# Fitting a nanobody to a phage connector protein

A phenylalanine stood out at this site, its ring set among leucines and an isoleucine, with acidic side chains nearby. It belonged to our target, a phage gp6-like head-tail connector protein from Lacticaseibacillus saniviri.

Target sequence: MHITHSGEDEYLQDLLDQAQKAVGEITGDTVEGETLPPEFQELIFERARYAYNDQLEFFNENFRDALLSRALQNYKPGGDTDE

Starting nanobody: EVQLVESGGGTVQPGGSLRLSCEVSGTIFFILTMGWDRQAPGKQRELVATINFVGRIKYADSVKGRFAISRDKDKNTVYLEMNNLKPEDTAVYYCDVSYNKLFFSRIRHSWGQGTQVTVSS

A model of the two together, with the target as the first chain:
């Protein structure tokens, strides 16, 4: 059942792609190549898992502290603009 | 690049048990599904078991209730615990992985070199 197997993987990839965008918008993380900060990657997987299990509406609340922690780590206060 | 290293094969008597493992290494990426296939001499390669990153598991009917697939969440490692082994389980067992290297890119498949399982006296 090659097609059935491939269809499941494509659905899972779509959830991961959506998770990367949604988590990245909150945390400020960006994707460069195939290397991600471990905490960003974990949040991506967890959001995709919540979506797969039809629980997506609970993801942001359940991971609020982790999302905030990443956002704070990626915050760049005025460092790139002297003066 | 992705590398797959299988281990745990060997020779056991009927009714015996073996535990296969497969470690996936290389540049970090998203692994979608990990699994095991097998091929006996003169037979078609068949799917044995799969586990995806959300924990959904599938088994071939011929191994249900005897084999258990699992994944180590701290590593990209998949295991196959094979219990109550029968002569018809004799085959080369291959680890397989589906993954991507980029978001919004094509899904890729890689296969290990295989590990021999022989069920006989």
């Amino acid at each position: 059942m090659h097609i059935t197997h491939s269809g499941e993987d494509e659905y899972l990839q779509d959830l991961l792609d959506q998770a990367q965008k949604a988590v990245g918008e909150i945390t400020g993380d960006t994707v460069e190549g195939e290397t991600l900060p471990p905490e960003f990657q974990e949040l991506i997987f967890e959001r995709a898992r919540y979506a797969y299990n039809d629980q997506l509406e609970f993801f942001n609340e359940n991971f609020r502290d982790a999302l905030l922690s990443r956002a704070l780590q990626n915050y760049k206060p005025g460092g790139d603009t002297d003066e | 690049e992705v590398q797959l290293v299988e281990s745990g094969g060997g020779t056991v008597q009927p009714g015996g048990s073996l535990r296969l493992s497969c470690e996936v290494s290389g540049t970090i990426f998203f692994i979608l599904t990990m699994g095991w296939d097998r091929q006996a001499p003169g037979k078609q390669r068949e799917l044995v078991a799969t586990i995806n990153f959300v924990g959904r598991i599938k088994y071939a009917d011929s191994v249900k209730g005897r084999f258990a697939i699992s994944r180590d969440k701290d590593k990209n490692t998949v295991y196959l615990e094979m219990n109550n082994l029968k002569p018809e389980d004799t085959a080369v067992y291959y680890c397989d992985v589906s993954y991507n290297k980029l978001f919004f890119s094509r899904i890729r498949h890689s296969w290990g070199q295989g590990t021999q399982v022989t069920v006989s006296s």

Every structure and binding outcome here came from a prediction model, not from measurement. Numbering ran sequentially along each chain, without an antibody scheme.

At the start, the nanobody's CDR1 and CDR2 loops met around the target's Phe45, while CDR3 lay along the helix bearing the target's Asp9, Gln13 and Asp17. Each variant was compared with the baseline, the best design up to then. Throughout, edited residues belonged to the nanobody and the partners they touched to the target.

## Phenylalanine 53 to leucine, valine 54 to aspartate, asparagine 100 to tyrosine, lysine 101 to leucine

In CDR2, Phe53 rested on Leu12, Leu16, Phe45 and Ala48, and Val54 on Leu12, Arg49 and Tyr52. In CDR3, Asn100 grazed Gln13 and Lys101 grazed Glu34. The predicted loss was large, with no reliable pose. A smaller side chain and a new charge may both have suited this oily patch poorly.

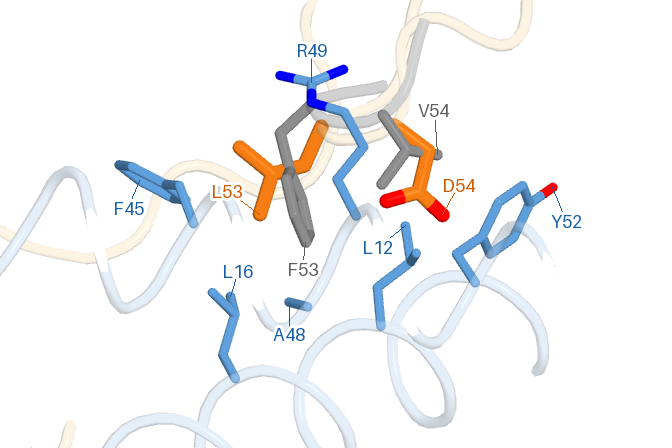
Phenylalanine 53 to leucine and valine 54 to aspartate, overlaid on the baseline pose near Leu12, Phe45 and Tyr52, with old side chains gray, new ones orange and target residues blue. Dashes in these pictures mark polar contacts in a single prediction; some don't hold up in repeat predictions, and the text doesn't count them.

## Phenylalanine 29 to tryptophan, phenylalanine 30 to valine, asparagine 100 to leucine, arginine 106 to threonine

In CDR1, Phe29's backbone hydrogen-bonded to Gln41, and Phe30 filled a pocket of Leu16, Leu36, Gln41, Ile44 and Phe45. Asn100 brushed Gln13; Arg106 in CDR3 had no stable partner. Predicted affinity was higher, and this became the baseline. Trp29 reached Leu16, Leu36 and Phe45 while bonding to Gln41, perhaps compensating for Val30, which kept only Phe45. Leu100 leaned on Gln13, and Thr106 stayed free.

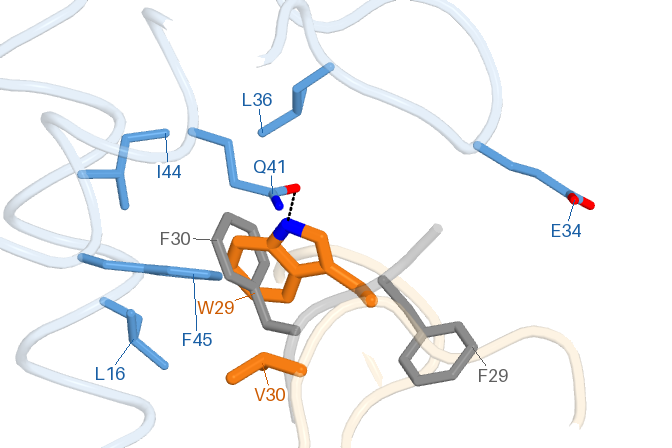
Phenylalanine 29 to tryptophan and phenylalanine 30 to valine, near the target's Leu36, Gln41 and Phe45.

## Asparagine 52 to histidine, leucine 100 to isoleucine, serine 105 to threonine

Asn52 in CDR2 hydrogen-bonded to Glu8 and touched Leu12. In CDR3, Leu100 lay against Gln13, which Ser105's backbone bonded. The model found this variant far less likely to bind and could not place it confidently. Histidine may have been too bulky to reproduce asparagine's bond.

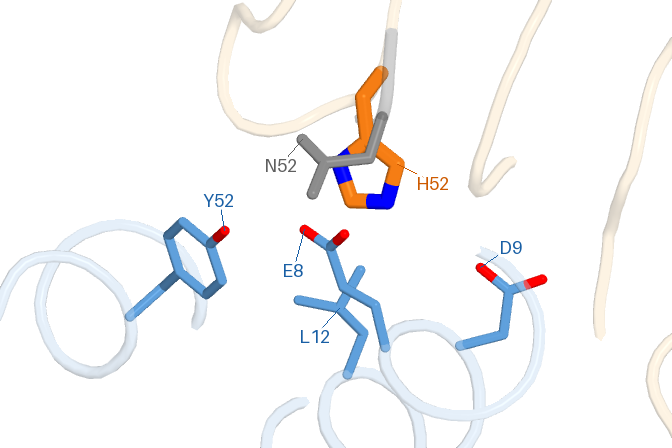
Asparagine 52 to histidine, near the target's Glu8 and Leu12.

## Phenylalanine 53 to glutamine, leucine 102 to tyrosine, phenylalanine 104 to lysine

Phe53 covered Leu12, Leu16 and Ala48, its backbone bonding to Arg49. In CDR3, Leu102 touched Glu34 and Phe104 touched Asp17. The edits were predicted to be severely damaging, leaving the pose uncertain. Trading aromatic rings for polar chains plausibly cost hydrophobic packing.

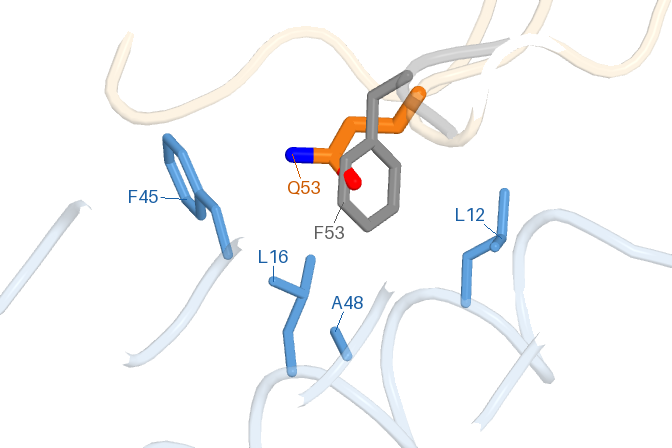
Phenylalanine 53 to glutamine, overlaid on the baseline pose near the target's Leu12 and Leu16.

## Leucine 32 to methionine, asparagine 52 to leucine, aspartate 96 to glutamate, phenylalanine 104 to tryptophan

Leu32 in CDR1 sat against Asp9, Asn52 bonded to Glu8, Asp96 in CDR3 skimmed Ile3, and Phe104 met Asp17. Predicted affinity was much lower, and no trustworthy complex emerged. One suspect was Leu52, whose side chain could not hydrogen-bond.

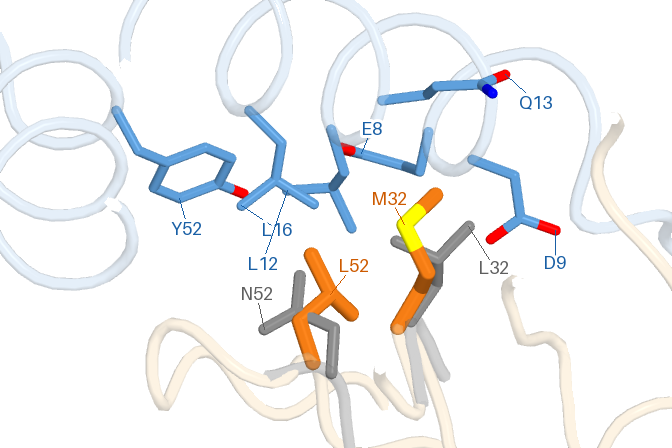
Leucine 32 to methionine and asparagine 52 to leucine, near the target's Glu8, Asp9 and Leu12.

## Tryptophan 29 to isoleucine, leucine 32 to asparagine, serine 105 to threonine

Trp29 spanned Leu16, Leu36 and Phe45 and bonded to Gln41; Leu32 touched Asp9, and Ser105's backbone held Gln13. A large predicted loss followed, without a dependable pose. With valine at 30, removing tryptophan probably left the pocket underfilled.

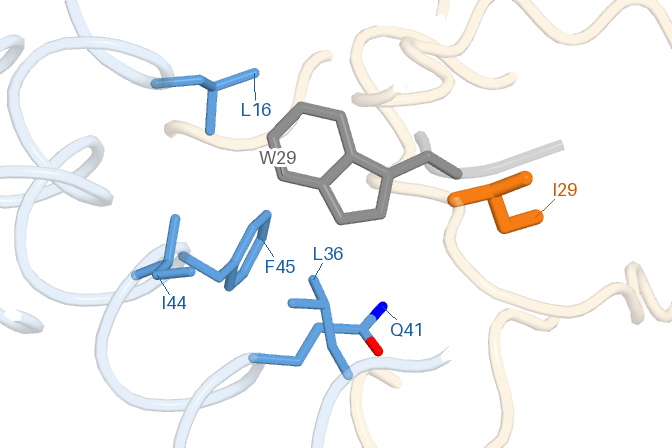
Tryptophan 29 to isoleucine, near the target's Leu16, Leu36 and Phe45.

## Phenylalanine 53 to methionine, leucine 100 to glutamine

Phe53 lay on Leu12, Leu16 and Ala48, and Leu100 on Gln13. The pair was computed to be unfavorable. Met53 reached Leu12, Leu16 and Phe45 but lost Ala48 and the backbone bond to Arg49. Gln100 hydrogen-bonded to Gln13, and the nanobody's Lys101 formed a salt bridge with Glu34. Those polar gains apparently could not replace a rigid ring or leucine's packing.

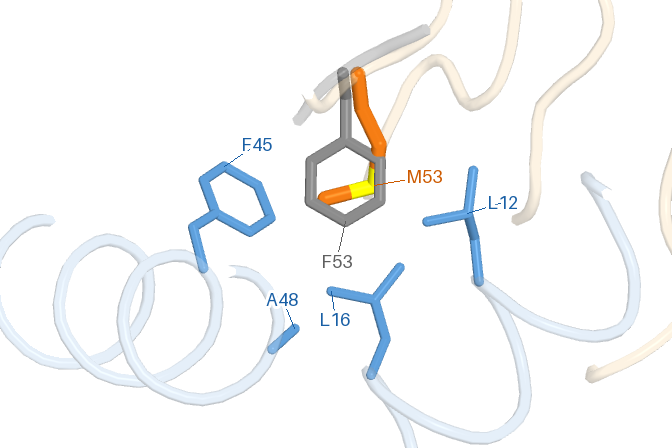
Phenylalanine 53 to methionine, near the target's Leu12, Phe45 and Ala48.

## Leucine 32 to valine, aspartate 96 to glutamate, phenylalanine 104 to methionine

Leu32 adjoined Asp9, Asp96 just reached Ile3, and Phe104 leaned on Asp17. By the model, binding became far less likely and the placement doubtful. Those modest contacts did not explain so large a drop.

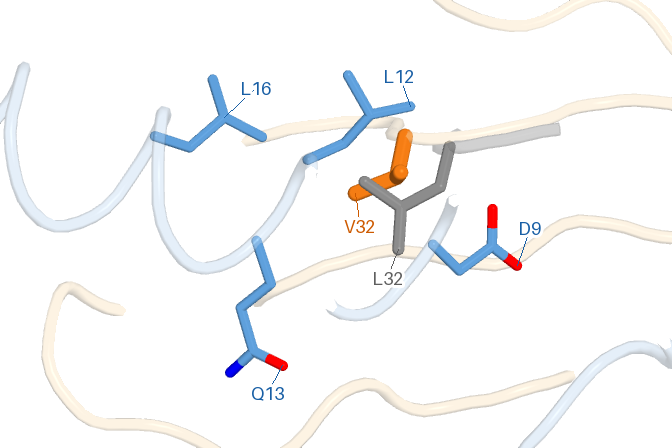
Leucine 32 to valine, near the target's Asp9 and Leu12.

## Valine 30 to phenylalanine, isoleucine 57 to alanine, lysine 101 to glycine

Val30 touched only Phe45; Ile57 in CDR2 and Lys101 had no lasting partners. The combination was predicted to be advantageous and became the baseline. Phe30 again filled the pocket of Leu16, Leu36, Gln41, Ile44 and Phe45, while Ala57 and Gly101 stayed unengaged. Elsewhere, the nanobody's Leu32 regained Leu12 and its Asn52 bonded to the target's Tyr52. The refilled pocket was a likely contributor, though not tested alone.

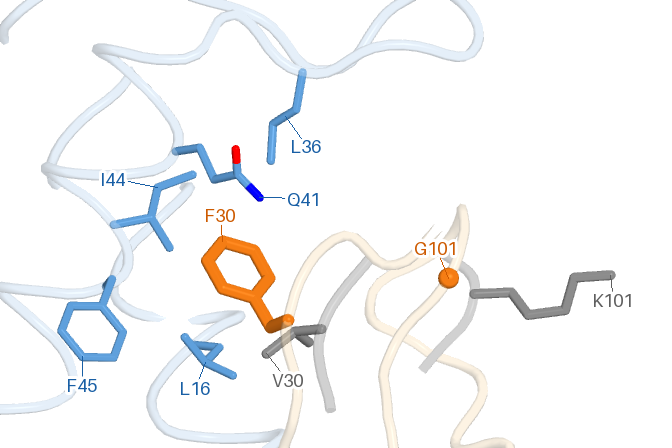
Valine 30 to phenylalanine and lysine 101 to glycine, with the target's Leu16, Ile44 and Phe45.

## Asparagine 52 to leucine, phenylalanine 53 to tryptophan

Asn52 now bonded to Glu8 and the target's Tyr52, while Phe53 covered Leu12, Phe45 and Ala48. Predicted affinity fell sharply, and the pose was unresolved. Leucine could supply neither bond, and tryptophan may have crowded the helices.

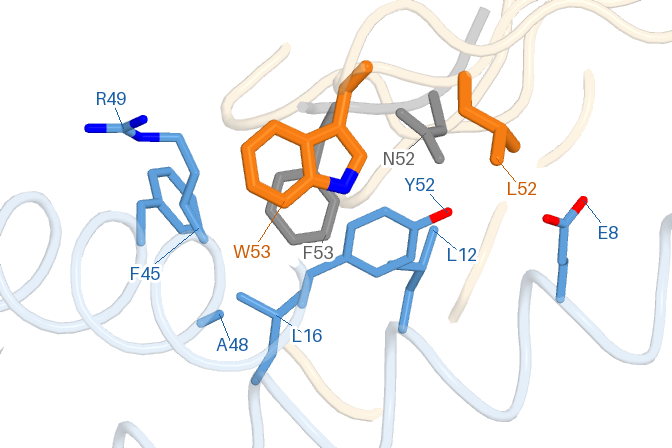
Asparagine 52 to leucine and phenylalanine 53 to tryptophan, near the target's Glu8, Phe45 and Tyr52.

## Phenylalanine 30 to tryptophan, phenylalanine 104 to glutamine, isoleucine 107 to serine

Phe30 occupied its pocket. Phe104 now spread over Leu16, Asp17, Gln20, Val31 and Ile44, its backbone bonding to Gln13. Ile107 in CDR3 covered Asp9, Glu10 and Gln13. This set was computed to be strongly unfavorable. Trp30 stayed in the pocket but lost Leu36, Gln104 held nothing steadily, and Ser107 offered only a backbone bond to Gln13. The nanobody's Leu100 also left Leu16. Lost CDR3 packing seemed the likeliest cause.

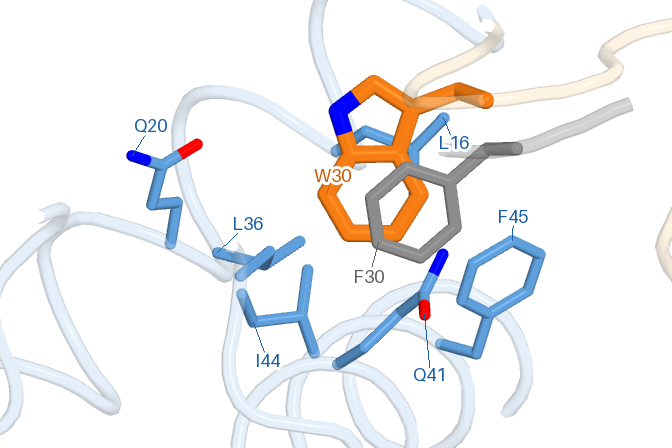
Phenylalanine 30 to tryptophan, near the target's Leu36, Ile44 and Phe45.

## Valine 54 to alanine, leucine 102 to isoleucine

Val54 touched Arg49 and Tyr52, and Leu102 touched Glu34. A predicted gain made this the baseline. Ala54 kept only Tyr52, and Ile102 still met Glu34. No added contact explained the result, though a smaller residue might have let CDR2 settle more comfortably.

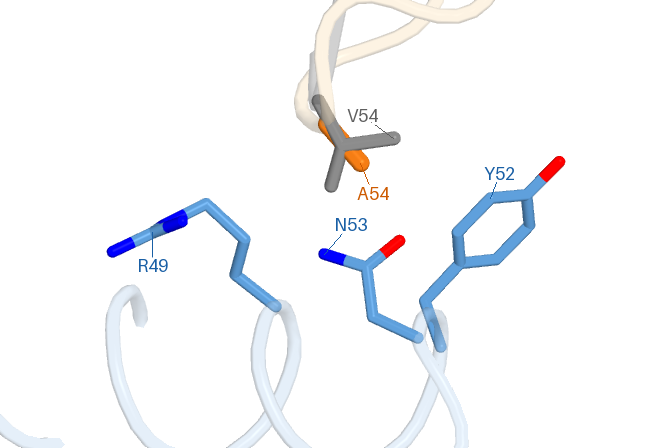
Valine 54 to alanine, near the target's Arg49 and Tyr52.

## Alanine 54 to aspartate, isoleucine 102 to asparagine

Ala54 rested on Tyr52 and Ile102 on Glu34. The variant was much less likely to bind, by the model, and had no convincing pose. Aspartate at 54 had again accompanied a loss, suggesting that shielding its charge from water was costly despite the target's nearby Arg49.

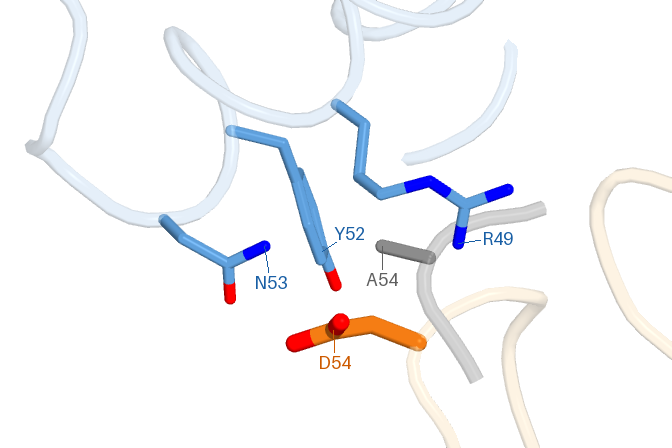
Alanine 54 to aspartate, near the target's Arg49 and Tyr52.

## Leucine 32 to asparagine, threonine 106 to serine, isoleucine 107 to threonine

Leu32 contacted Asp9 and Leu12, Thr106 grazed Gln13, and Ile107 covered Asp9, Glu10 and Gln13. The predicted loss was steep and the placement unreliable. This helix face, although acidic, seemed to favor closely fitting nonpolar side chains.

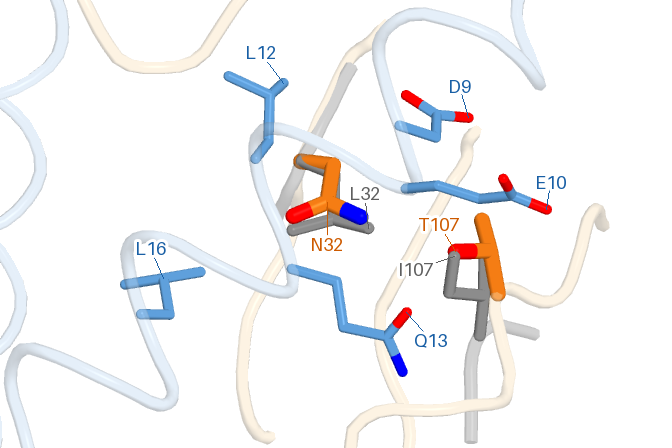
Leucine 32 to asparagine and isoleucine 107 to threonine, overlaid on the baseline pose near the target's Asp9, Leu12 and Gln13.

## Tryptophan 29 to alanine, serine 98 to asparagine

Trp29 now lay on the loop residues Val31, Glu34 and Leu36, bonding to Glu34's backbone. Ser98 in CDR3 hydrogen-bonded to His5 and Asp9. The pair was predicted to be highly damaging. Ala29 retained only the backbone bond to Gln41, Asn98 kept Asp9 but lost His5, and the nanobody's Ser105 released Gln13. Uncovering the target's loop probably contributed.

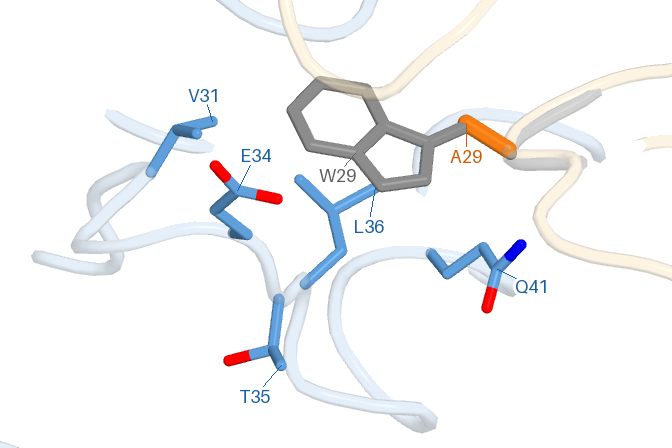
Tryptophan 29 to alanine, near the target's Val31, Glu34 and Leu36.

## Phenylalanine 30 to histidine, phenylalanine 53 to tyrosine, leucine 100 to isoleucine, serine 105 to threonine

Phe30 and Phe53 both pressed on Leu16 and Phe45, Leu100 touched Leu16, and Ser105's backbone bonded to Gln13. Predicted affinity was far lower, with no credible pose. Both new rings may have brought polar atoms into an oily region.

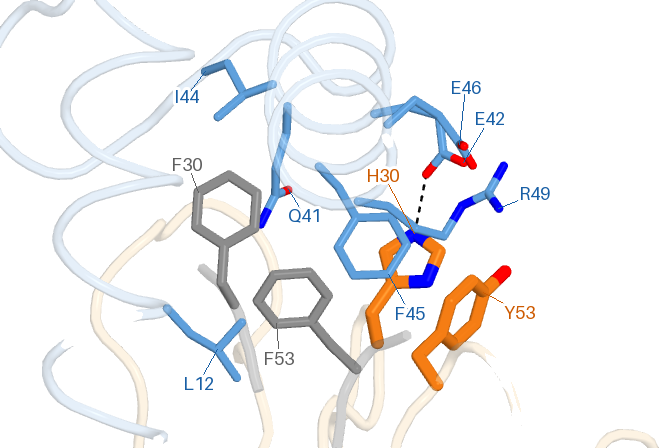
Phenylalanine 30 to histidine and phenylalanine 53 to tyrosine, near the target's Leu12, Ile44 and Phe45.

## Phenylalanine 30 to leucine, phenylalanine 104 to isoleucine, isoleucine 107 to glutamate

Phe30 and Phe104 shared Leu16 and Ile44, while Ile107 lay over Asp9, Glu10 and Gln13. The model scored a heavy predicted loss and settled on no firm pose. Glutamate probably faced repulsion from the target's acids, and the smaller replacements may have left gaps.

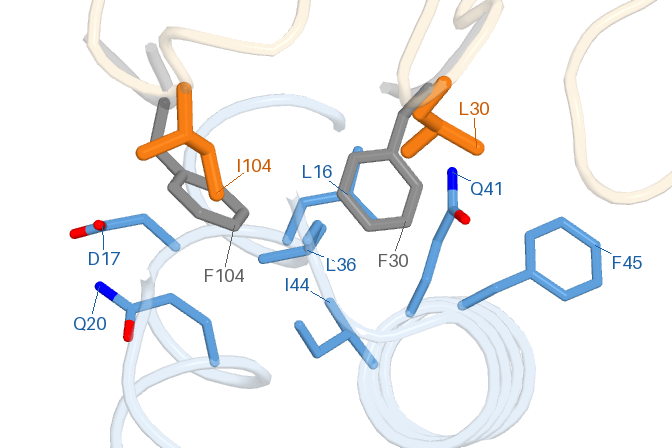
Phenylalanine 30 to leucine and phenylalanine 104 to isoleucine, overlaid on the baseline pose near the target's Leu16 and Ile44.

## Asparagine 52 to methionine, lysine 58 to asparagine, serine 98 to alanine

Asn52 bonded to Glu8 and the target's Tyr52, Lys58 in CDR2 brushed Glu8, and Ser98 bonded to His5 and Asp9. These edits were computed to be very unfavorable, leaving the pose in doubt. Neither methionine nor alanine could preserve those side-chain hydrogen bonds, a plausible cause.

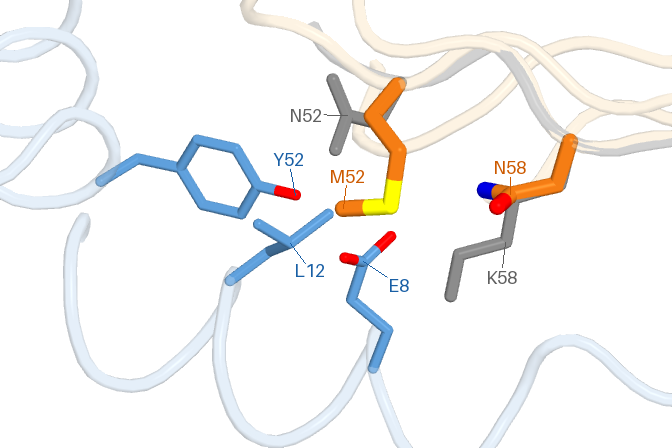
Asparagine 52 to methionine and lysine 58 to asparagine, overlaid on the baseline pose near the target's Glu8 and Tyr52.

## What this target wanted

The best design was the variant that introduced Ala54 and Ile102. It also carried Trp29, Ala57, Leu100, Gly101 and Thr106, with Phe30 restored. The model placed it confidently and found it far more likely to bind than the starting nanobody.

Final nanobody: EVQLVESGGGTVQPGGSLRLSCEVSGTIWFILTMGWDRQAPGKQRELVATINFAGRAKYADSVKGRFAISRDKDKNTVYLEMNNLKPEDTAVYYCDVSYLGIFFSTIRHSWGQGTQVTVSS

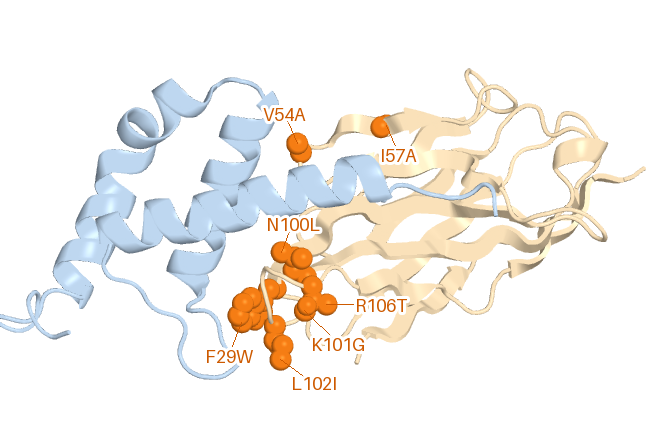
The whole final complex, with the target pale blue, the nanobody pale orange and side chains that differ from the start as orange spheres.

The predictions favored phenylalanines at nanobody positions 30, 53 and 104, clustered over the target's Leu16, Ile44 and Phe45, with tryptophan at 29 covering the neighboring loop. Nonpolar Leu32, Leu100 and Ile107 extended that packing along the target's helix, and small alanine suited position 54. Short polar side chains completed the nanobody's interface: Asn52 for the target's Glu8 and Tyr52, and Thr33 and Ser98 for its His5 and Asp9.

Because edits always came in groups, individual preferences remained inferences. Still, the predictions argued against acids at 54 or 107, threonine at 105, shrinking Trp29, and replacing Leu32, Asn52, Phe53, Ser98 or Phe104, even with similar residues.